Client: The target is a recombinase family protein from a SAR202 cluster bacterium.

Target sequence: MKSYYACLDCAFVKYAPQPLQHLAVANKASKQGGEVSFYTLEDFDTLTNQGAAKSKLAEKPRVDGLIFFTIRQFFYGGLHMDFLQYILDQGYEVHFAREDISINTKEALDEMFPMIYSSYQLMQRDEPRDYWKPVWDDLDNIPDYKACHSLDTGRPSLNSK

Starting minibinder: SRIAEILARRIDKKDDETVRQLKKILKQASELAKEEGDDLKGVAEFFAKQSEMSDEEFRKFFKKNAKALISLLEEMVNLGFGEKARNELLDLVR

The two are predicted to dock like this:
């Protein structure tokens, strides 16, 4: 049975609360013939540099792949295709639960790139870079944000808060 | 989504009319993105390419990527310019 490291998206909590993100990545793992062995969250401190995912890859590269809640996690602060290519170069599978995308080879990434780039362009219209500051200031007033923020503060571990 | 599942099932049953209508909808989505702005040129080119595939290539692409493709159309609607294409998609599944 395959094992996956799951990486959740704190910025997407407004649209998909963290329990729904957990369910989505677990379902995607099952669809791929595996299970999530541990979870982490990209919080606002690591959102633009994928620090939680990078920390896990540096420590224990023995999982079969990574499952991100959404491909948008590669669009914060830039189009992070270098990091995606790095994950594939290390022999990991890459999956995205929200979009139901699986990318297991560099050839698959090249084939999928036009669709990925289209998603990036649409997101740039929806969420300009500077808007993250105002969103951070408003998050304390969103009930689900406080639950998300208190559970995961960017530490690379399951249920780290 | 249910839309993606319904359309994928029809395509598995070799429904040539569904393939033709989907390609037409994707061509329309391409034109809507092109009219919306130059910053969406990649979106327009992507949808145009899908509409220009052979039927065999399109069936393979859609079977693998239906949910992601429909999600792109929903994002266009959320941005306020893709509703015509989405409405035609809804009419197709009725």

Consultant: All structures and binding outcomes here are computed predictions, not measurements.

Client: What happens with binder edits lysine 64 to arginine, alanine 68 to valine and leucine 72 to phenylalanine?

Consultant: On the target, Lys64 grazes Glu111, Ala68 meets Ile101 and Met115, and Leu72 lies against Met115, Ser118, Ser119 and Leu122. The mutant is predicted to be severely damaging, with no reliable docking. Extra bulk at 68 or 72 may crowd the interface.

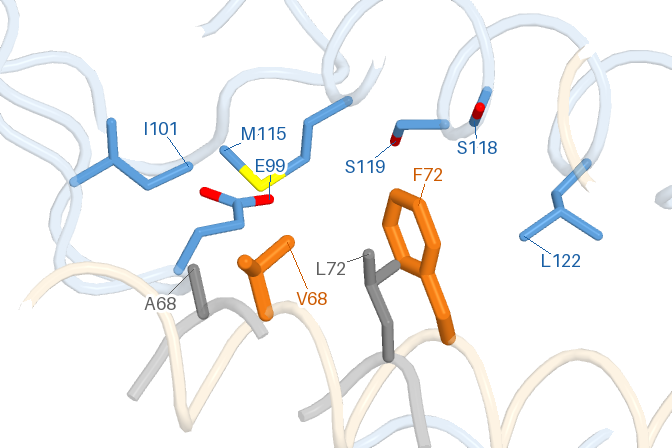
Leucine 72 to phenylalanine and alanine 68 to valine near target Ile101, Met115 and Leu122, with old side chains gray, new ones orange and target residues blue. Throughout, dashed lines are the polar contacts of just the one model drawn; only those that persist from model to model count as bonds in the text.

Client: And lysine 41 to serine, lysine 67 to glutamine and methionine 76 to phenylalanine?

Consultant: Lys41 brushes target Gln121, Lys67 rests on target Asp100, and Met76 on target Leu122. These edits are expected to enhance affinity, and the mutant becomes the template, the design that new edits build on. Ser41 and Phe76 keep the old partners, while Gln67 adds contact with target Glu99 and a hydrogen bond to target Arg98's backbone. That bond may help, though no edit is isolated.

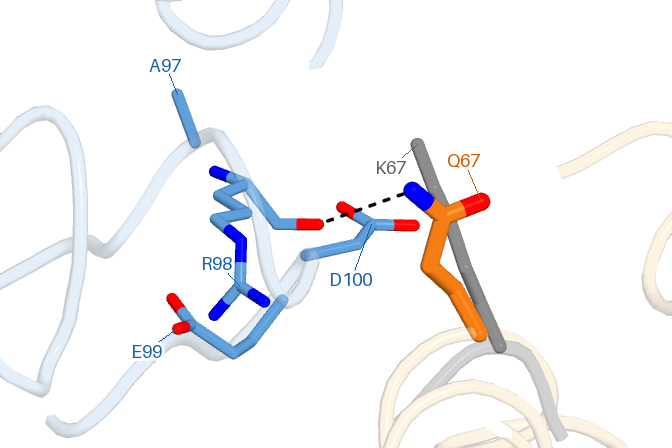
Lysine 67 to glutamine beside target Arg98, Glu99 and Asp100.

Client: What about glycine 42 to alanine and valine 43 to proline?

Consultant: Gly42's backbone hydrogen-bonds to target Ser118 and Gln121; Val43 touches both, plus Leu122. The pair is predicted to be advantageous and enters the template. Ala42 keeps its bonds and adds packing against target Tyr117 and Gln121. Pro43 gives up a backbone bond but stays against the same residues. Both may also stiffen the start of the binder's third helix.

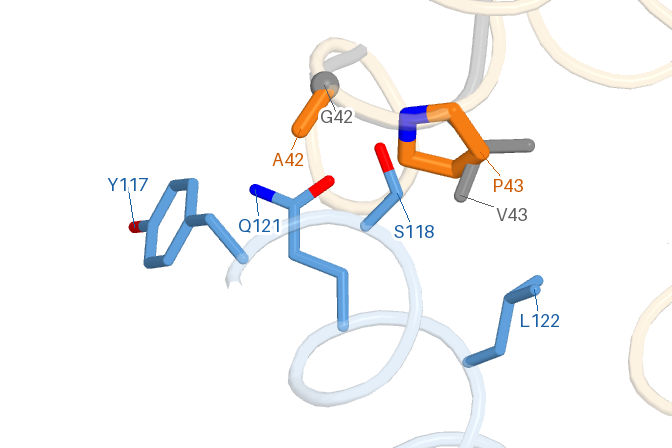
Glycine 42 to alanine and valine 43 to proline beside target Tyr117, Ser118, Gln121 and Leu122.

Client: Phenylalanine 76 to isoleucine with leucine 79 to tyrosine?

Consultant: Phe76 contacts target Leu122, and Leu79 target Arg125 and Asp126. This mutant ranks far lower. Tyr79 reaches target Met123 and bonds to Leu122's backbone, but the binder shifts and its Glu75 loses packing. Tyrosine's bulk or isoleucine's branching may force that move.

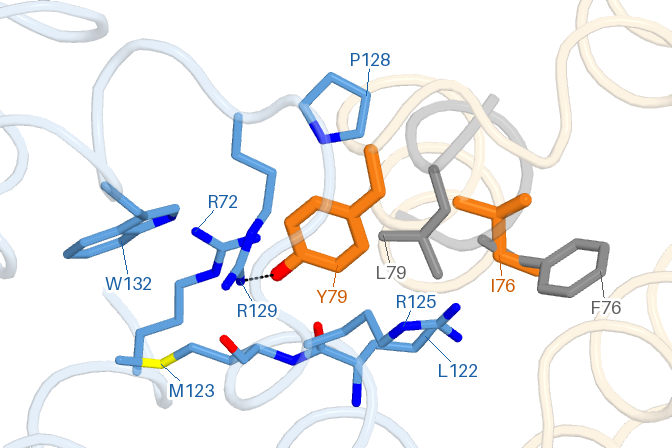
Leucine 79 to tyrosine and phenylalanine 76 to isoleucine near target Leu122, Met123 and Arg125.

Client: How do aspartate 39 to serine, asparagine 65 to arginine and glutamate 75 to leucine fare?

Consultant: Asp39 forms a salt bridge with target Arg125, Glu75 with target Arg72 and Arg98, and Asn65 skims target Met112 and Met115. A large reduction in affinity is expected. The binder moves, with Ser39 hydrogen-bonding to Arg125, Arg65 meeting Met112 and Leu75 keeping only Leu122 on the target. Losing the charge pairs is a likely cause.

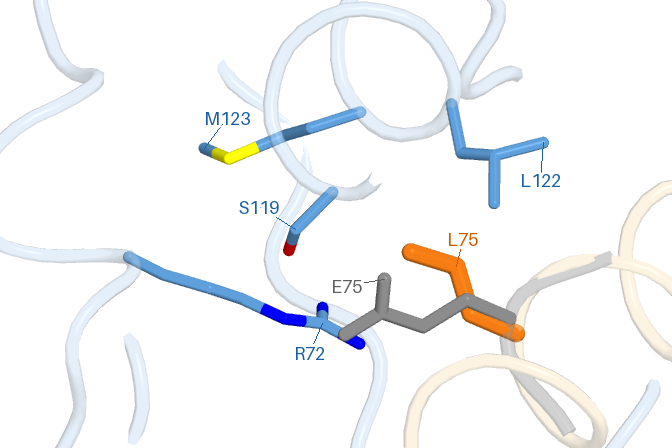
Glutamate 75 to leucine near target Arg72, Ser119 and Leu122, with the old binder overlaid on the new pose.

Client: Suppose we make glutamate 75 to aspartate, phenylalanine 76 to methionine and asparagine 78 to aspartate?

Consultant: Besides its salt bridges, Glu75 hydrogen-bonds to target Ser119. Phe76 sits on target Leu122, and Asn78 just reaches target Lys161. The result is predicted to be neutral, so the template stays. Asp75 drops the Ser119 bond but retains the bridges, suggesting charge matters more than length. Met76 still covers Leu122, and Asp78 has no stable partner.

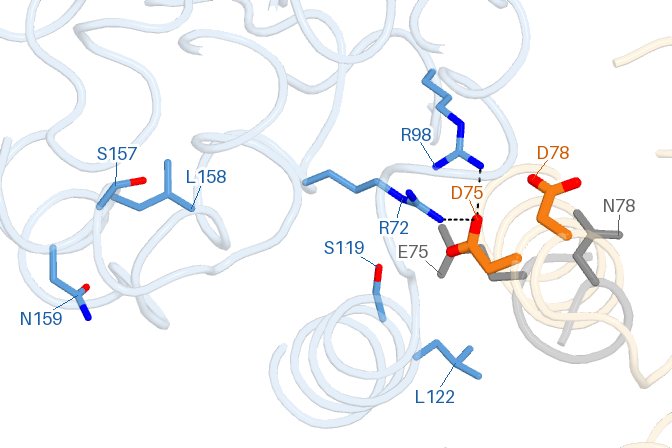
Glutamate 75 to aspartate and asparagine 78 to aspartate, with target Arg72, Arg98 and Leu122.

Client: Leucine 40 to tryptophan, proline 43 to tyrosine and leucine 69 to methionine?

Consultant: On the target, Leu40 meets Gln121, Leu122 and Arg125, Pro43 meets Ser118, Gln121 and Leu122, and Leu69 grazes Met115. The combination is predicted to be highly deleterious. No dependable complex emerges, perhaps because large rings cannot fit against this target helix.

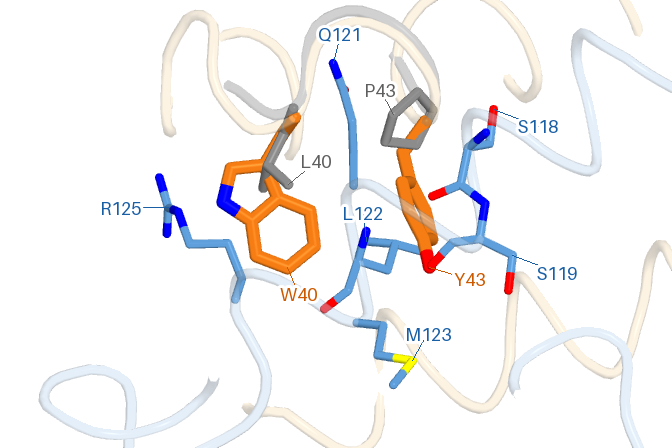
Proline 43 to tyrosine and leucine 40 to tryptophan near target Gln121, Leu122 and Arg125, with the mutant overlaid on the earlier pose.

Client: What of phenylalanine 81 to isoleucine, alanine 85 to valine and valine 93 to alanine?

Consultant: Phe81, in a loop, brushes target Arg125; the others, in the binder's last helix, have no lasting target contact. The mutant ranks higher and becomes the template. None of the new residues steadily touches the target, so contacts do not explain the gain.

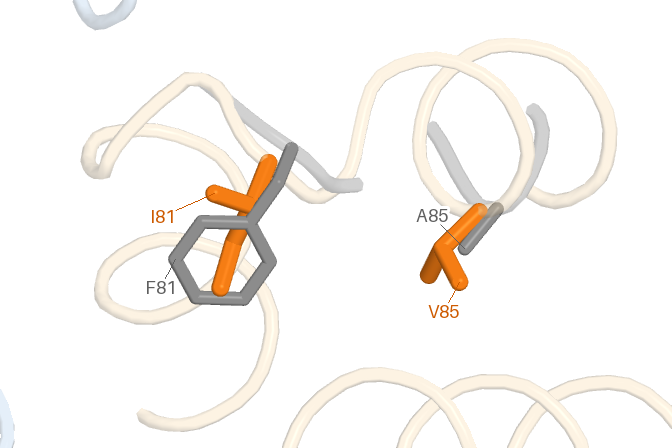
Phenylalanine 81 to isoleucine and alanine 85 to valine, with the old binder overlaid on the new pose and no target residue near enough to draw.

Client: Serine 1 to histidine, proline 43 to methionine and glycine 80 to tyrosine?

Consultant: Only Pro43 consistently touches the target, at Ser118, Gln121 and Leu122. Affinity is expected to fall sharply, and the docking is uncertain. Methionine, like tyrosine, may be too large at 43, though replacing the flexible Gly80 could also strain its loop.

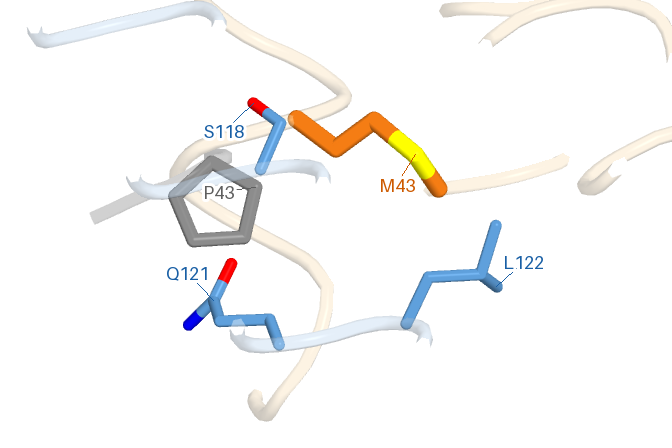
Proline 43 to methionine beside target Ser118, Gln121 and Leu122.

Client: And phenylalanine 46 to tyrosine, alanine 48 to lysine and glutamate 75 to aspartate?

Consultant: Phe46 lies on target Pro114 and Met115, Ala48 is off the interface, and Glu75 now bridges only to target Arg98. These are predicted to be tolerated, without displacing the template. Tyr46 keeps its partners, Lys48 finds none, and Asp75 pairs with target Arg72 too. That may offset binder Phe61 and Ala68 losing their packing on Met115.

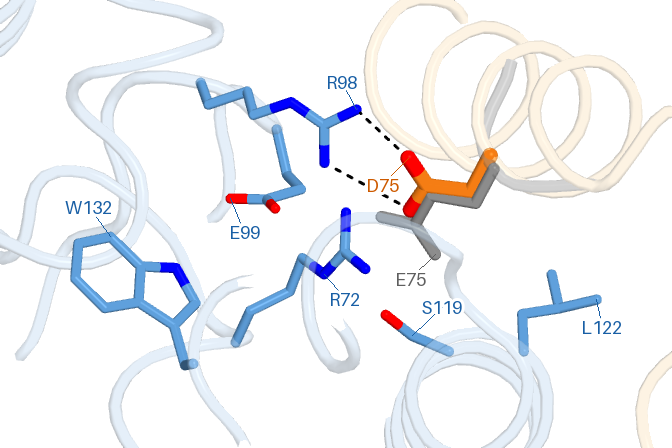
Glutamate 75 to aspartate near target Arg72, Arg98 and Glu99.

Client: How about proline 43 to valine, glutamate 75 to aspartate and asparagine 78 to aspartate?

Consultant: Pro43 nestles among target Ser118, Gln121 and Leu122, Glu75 pairs with target Arg98, and Asn78 now rests on target Trp132. The mutant ranks about level, leaving the template unchanged. Val43 regains its backbone bond to Gln121, Asp75 bridges to target Arg72 and Arg98, and Asp78 leaves Trp132. Either compact residue apparently suits 43.

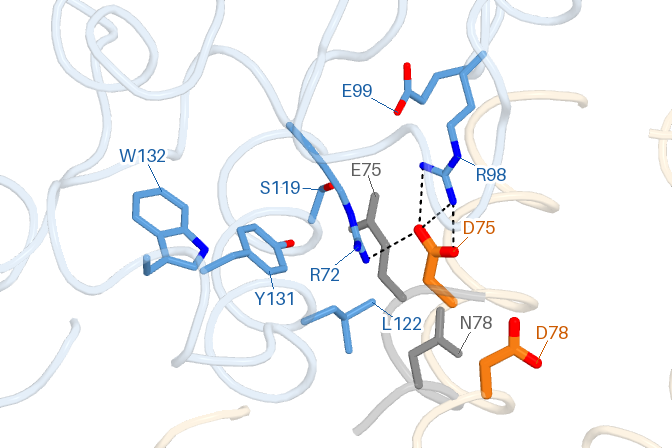
Glutamate 75 to aspartate and asparagine 78 to aspartate, with target Arg72, Arg98 and Trp132.

Client: Leucine 72 to lysine, glutamate 74 to valine and leucine 79 to valine?

Consultant: On the target, Leu72 contacts Ser118, Ser119 and Leu122, Glu74 contacts Val135, and Leu79 contacts Arg125. The prediction is strongly damaging. The binder repositions, although the valines keep those partners and Lys72 hydrogen-bonds to Ser119. Burying a charge in leucine's place may cost more than that bond returns.

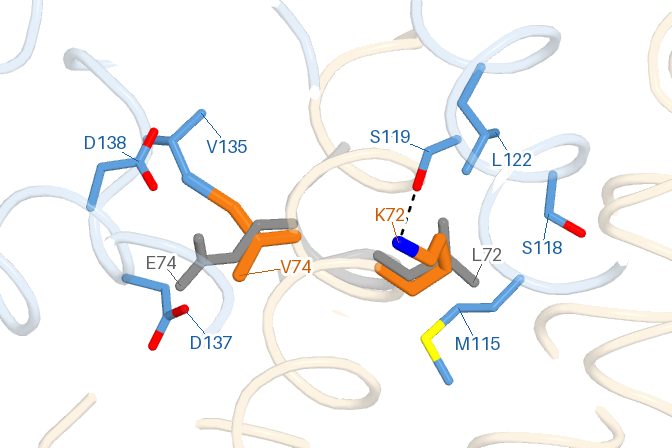
Leucine 72 to lysine and glutamate 74 to valine near target Ser119, Leu122 and Val135.

Client: What about just phenylalanine 46 to tyrosine and glutamate 75 to aspartate?

Consultant: Phe46 covers target Pro114 and Met115, while Glu75 engages target Arg98, Ser119 and Leu122. Affinity is expected to hold steady, and the template stands. Tyr46 packs as before and Asp75 again bridges to target Arg72 and Arg98, so keeping the ring and the charge seems sufficient.

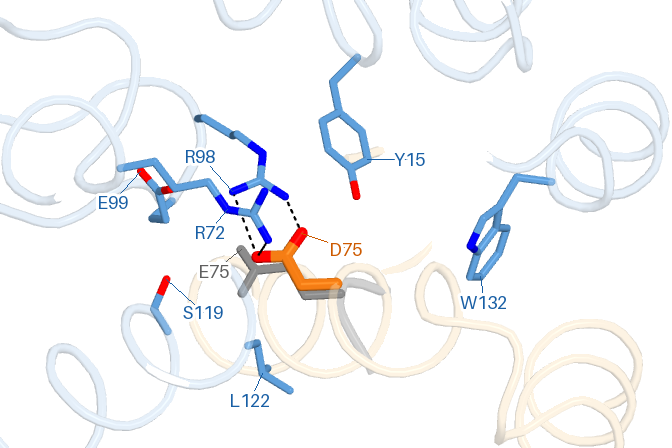
Glutamate 75 to aspartate among target Arg72, Arg98, Ser119 and Leu122.

Client: Arginine 2 to lysine, leucine 72 to tyrosine and phenylalanine 76 to isoleucine?

Consultant: Arg2 is off the interface; Leu72 and Phe76 share target Leu122, with Leu72 also meeting Ser118 and Ser119. This ranks much lower. Ile76 keeps Leu122 and Tyr72 bonds to target Met115's backbone, but binder Phe61 loses Met115 and binder Glu75 loses its Ser119 bond. The ring may be too bulky, though Ile76 also appeared in an earlier low-ranking mutant.

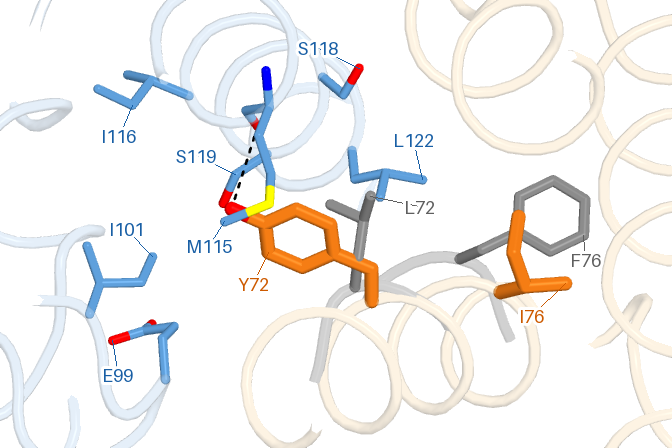
Leucine 72 to tyrosine and phenylalanine 76 to isoleucine near target Met115, Ser119 and Leu122.

Client: Glutamate 75 to aspartate, asparagine 78 to alanine and arginine 86 to lysine?

Consultant: Glu75 pairs with target Arg98, Asn78 touches target Trp132, and Arg86 has no steady partner. The predicted effect is neutral, so the template remains. Asp75 bridges to target Arg72 and Arg98, while Ala78 and Lys86 make no stable contact. The Trp132 contact looks dispensable.

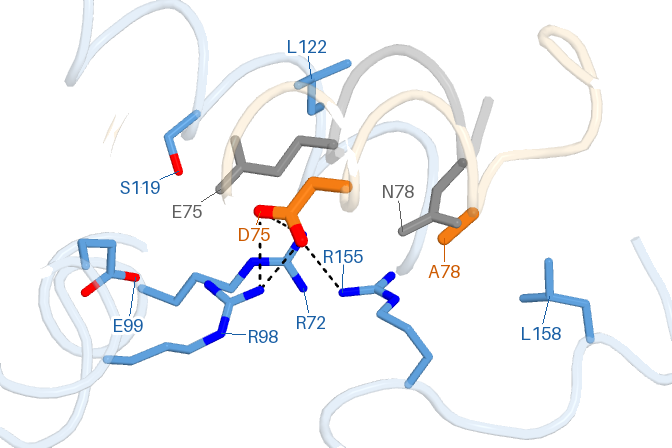
Glutamate 75 to aspartate and asparagine 78 to alanine, with target Arg72, Arg98 and Leu122.

Client: Which design is best overall?

Consultant: The template carrying Ser41, Ala42, Pro43, Gln67, Phe76, Ile81, Val85 and Ala93. It ranks far higher than the start, with a confidently predicted interface.

Final sequence: SRIAEILARRIDKKDDETVRQLKKILKQASELAKEEGDDLSAPAEFFAKQSEMSDEEFRKFFKKNAQALISLLEEFVNLGIGEKVRNELLDLAR

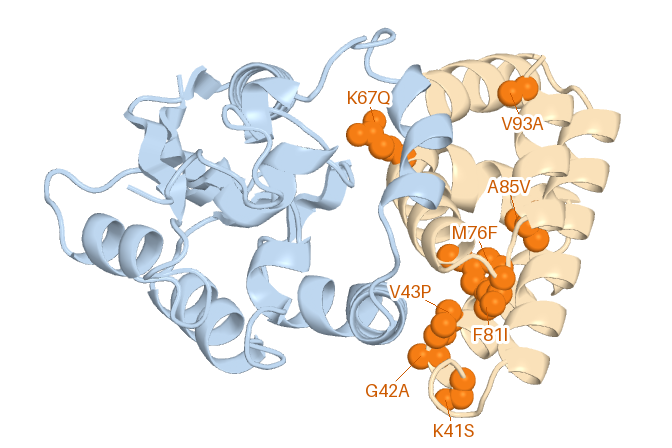
The whole final complex, with the target pale blue, the binder pale orange and side chains that differ from the start as orange spheres.

Client: What does this target want from a binder?

Consultant: The predictions favor close packing along the target helix from Pro114 to Arg125. On the binder, that means compact residues at 42, 43 and 68, an aromatic ring at 46, leucine at 40, 72 and 79, and phenylalanine or methionine at 76. Around this, they favor acidic side chains at binder 36 and 39 for target Arg125, either acid at 75 for target Arg98, and glutamine at 67 for that arginine's backbone.

They disfavor bulk at 40, 43 or 68, rings or lysine at 72, isoleucine at 76, tyrosine or valine at 79, and loss of the acids at 39 and 75. These edits all came in combinations, so blame on any single one remains an inference.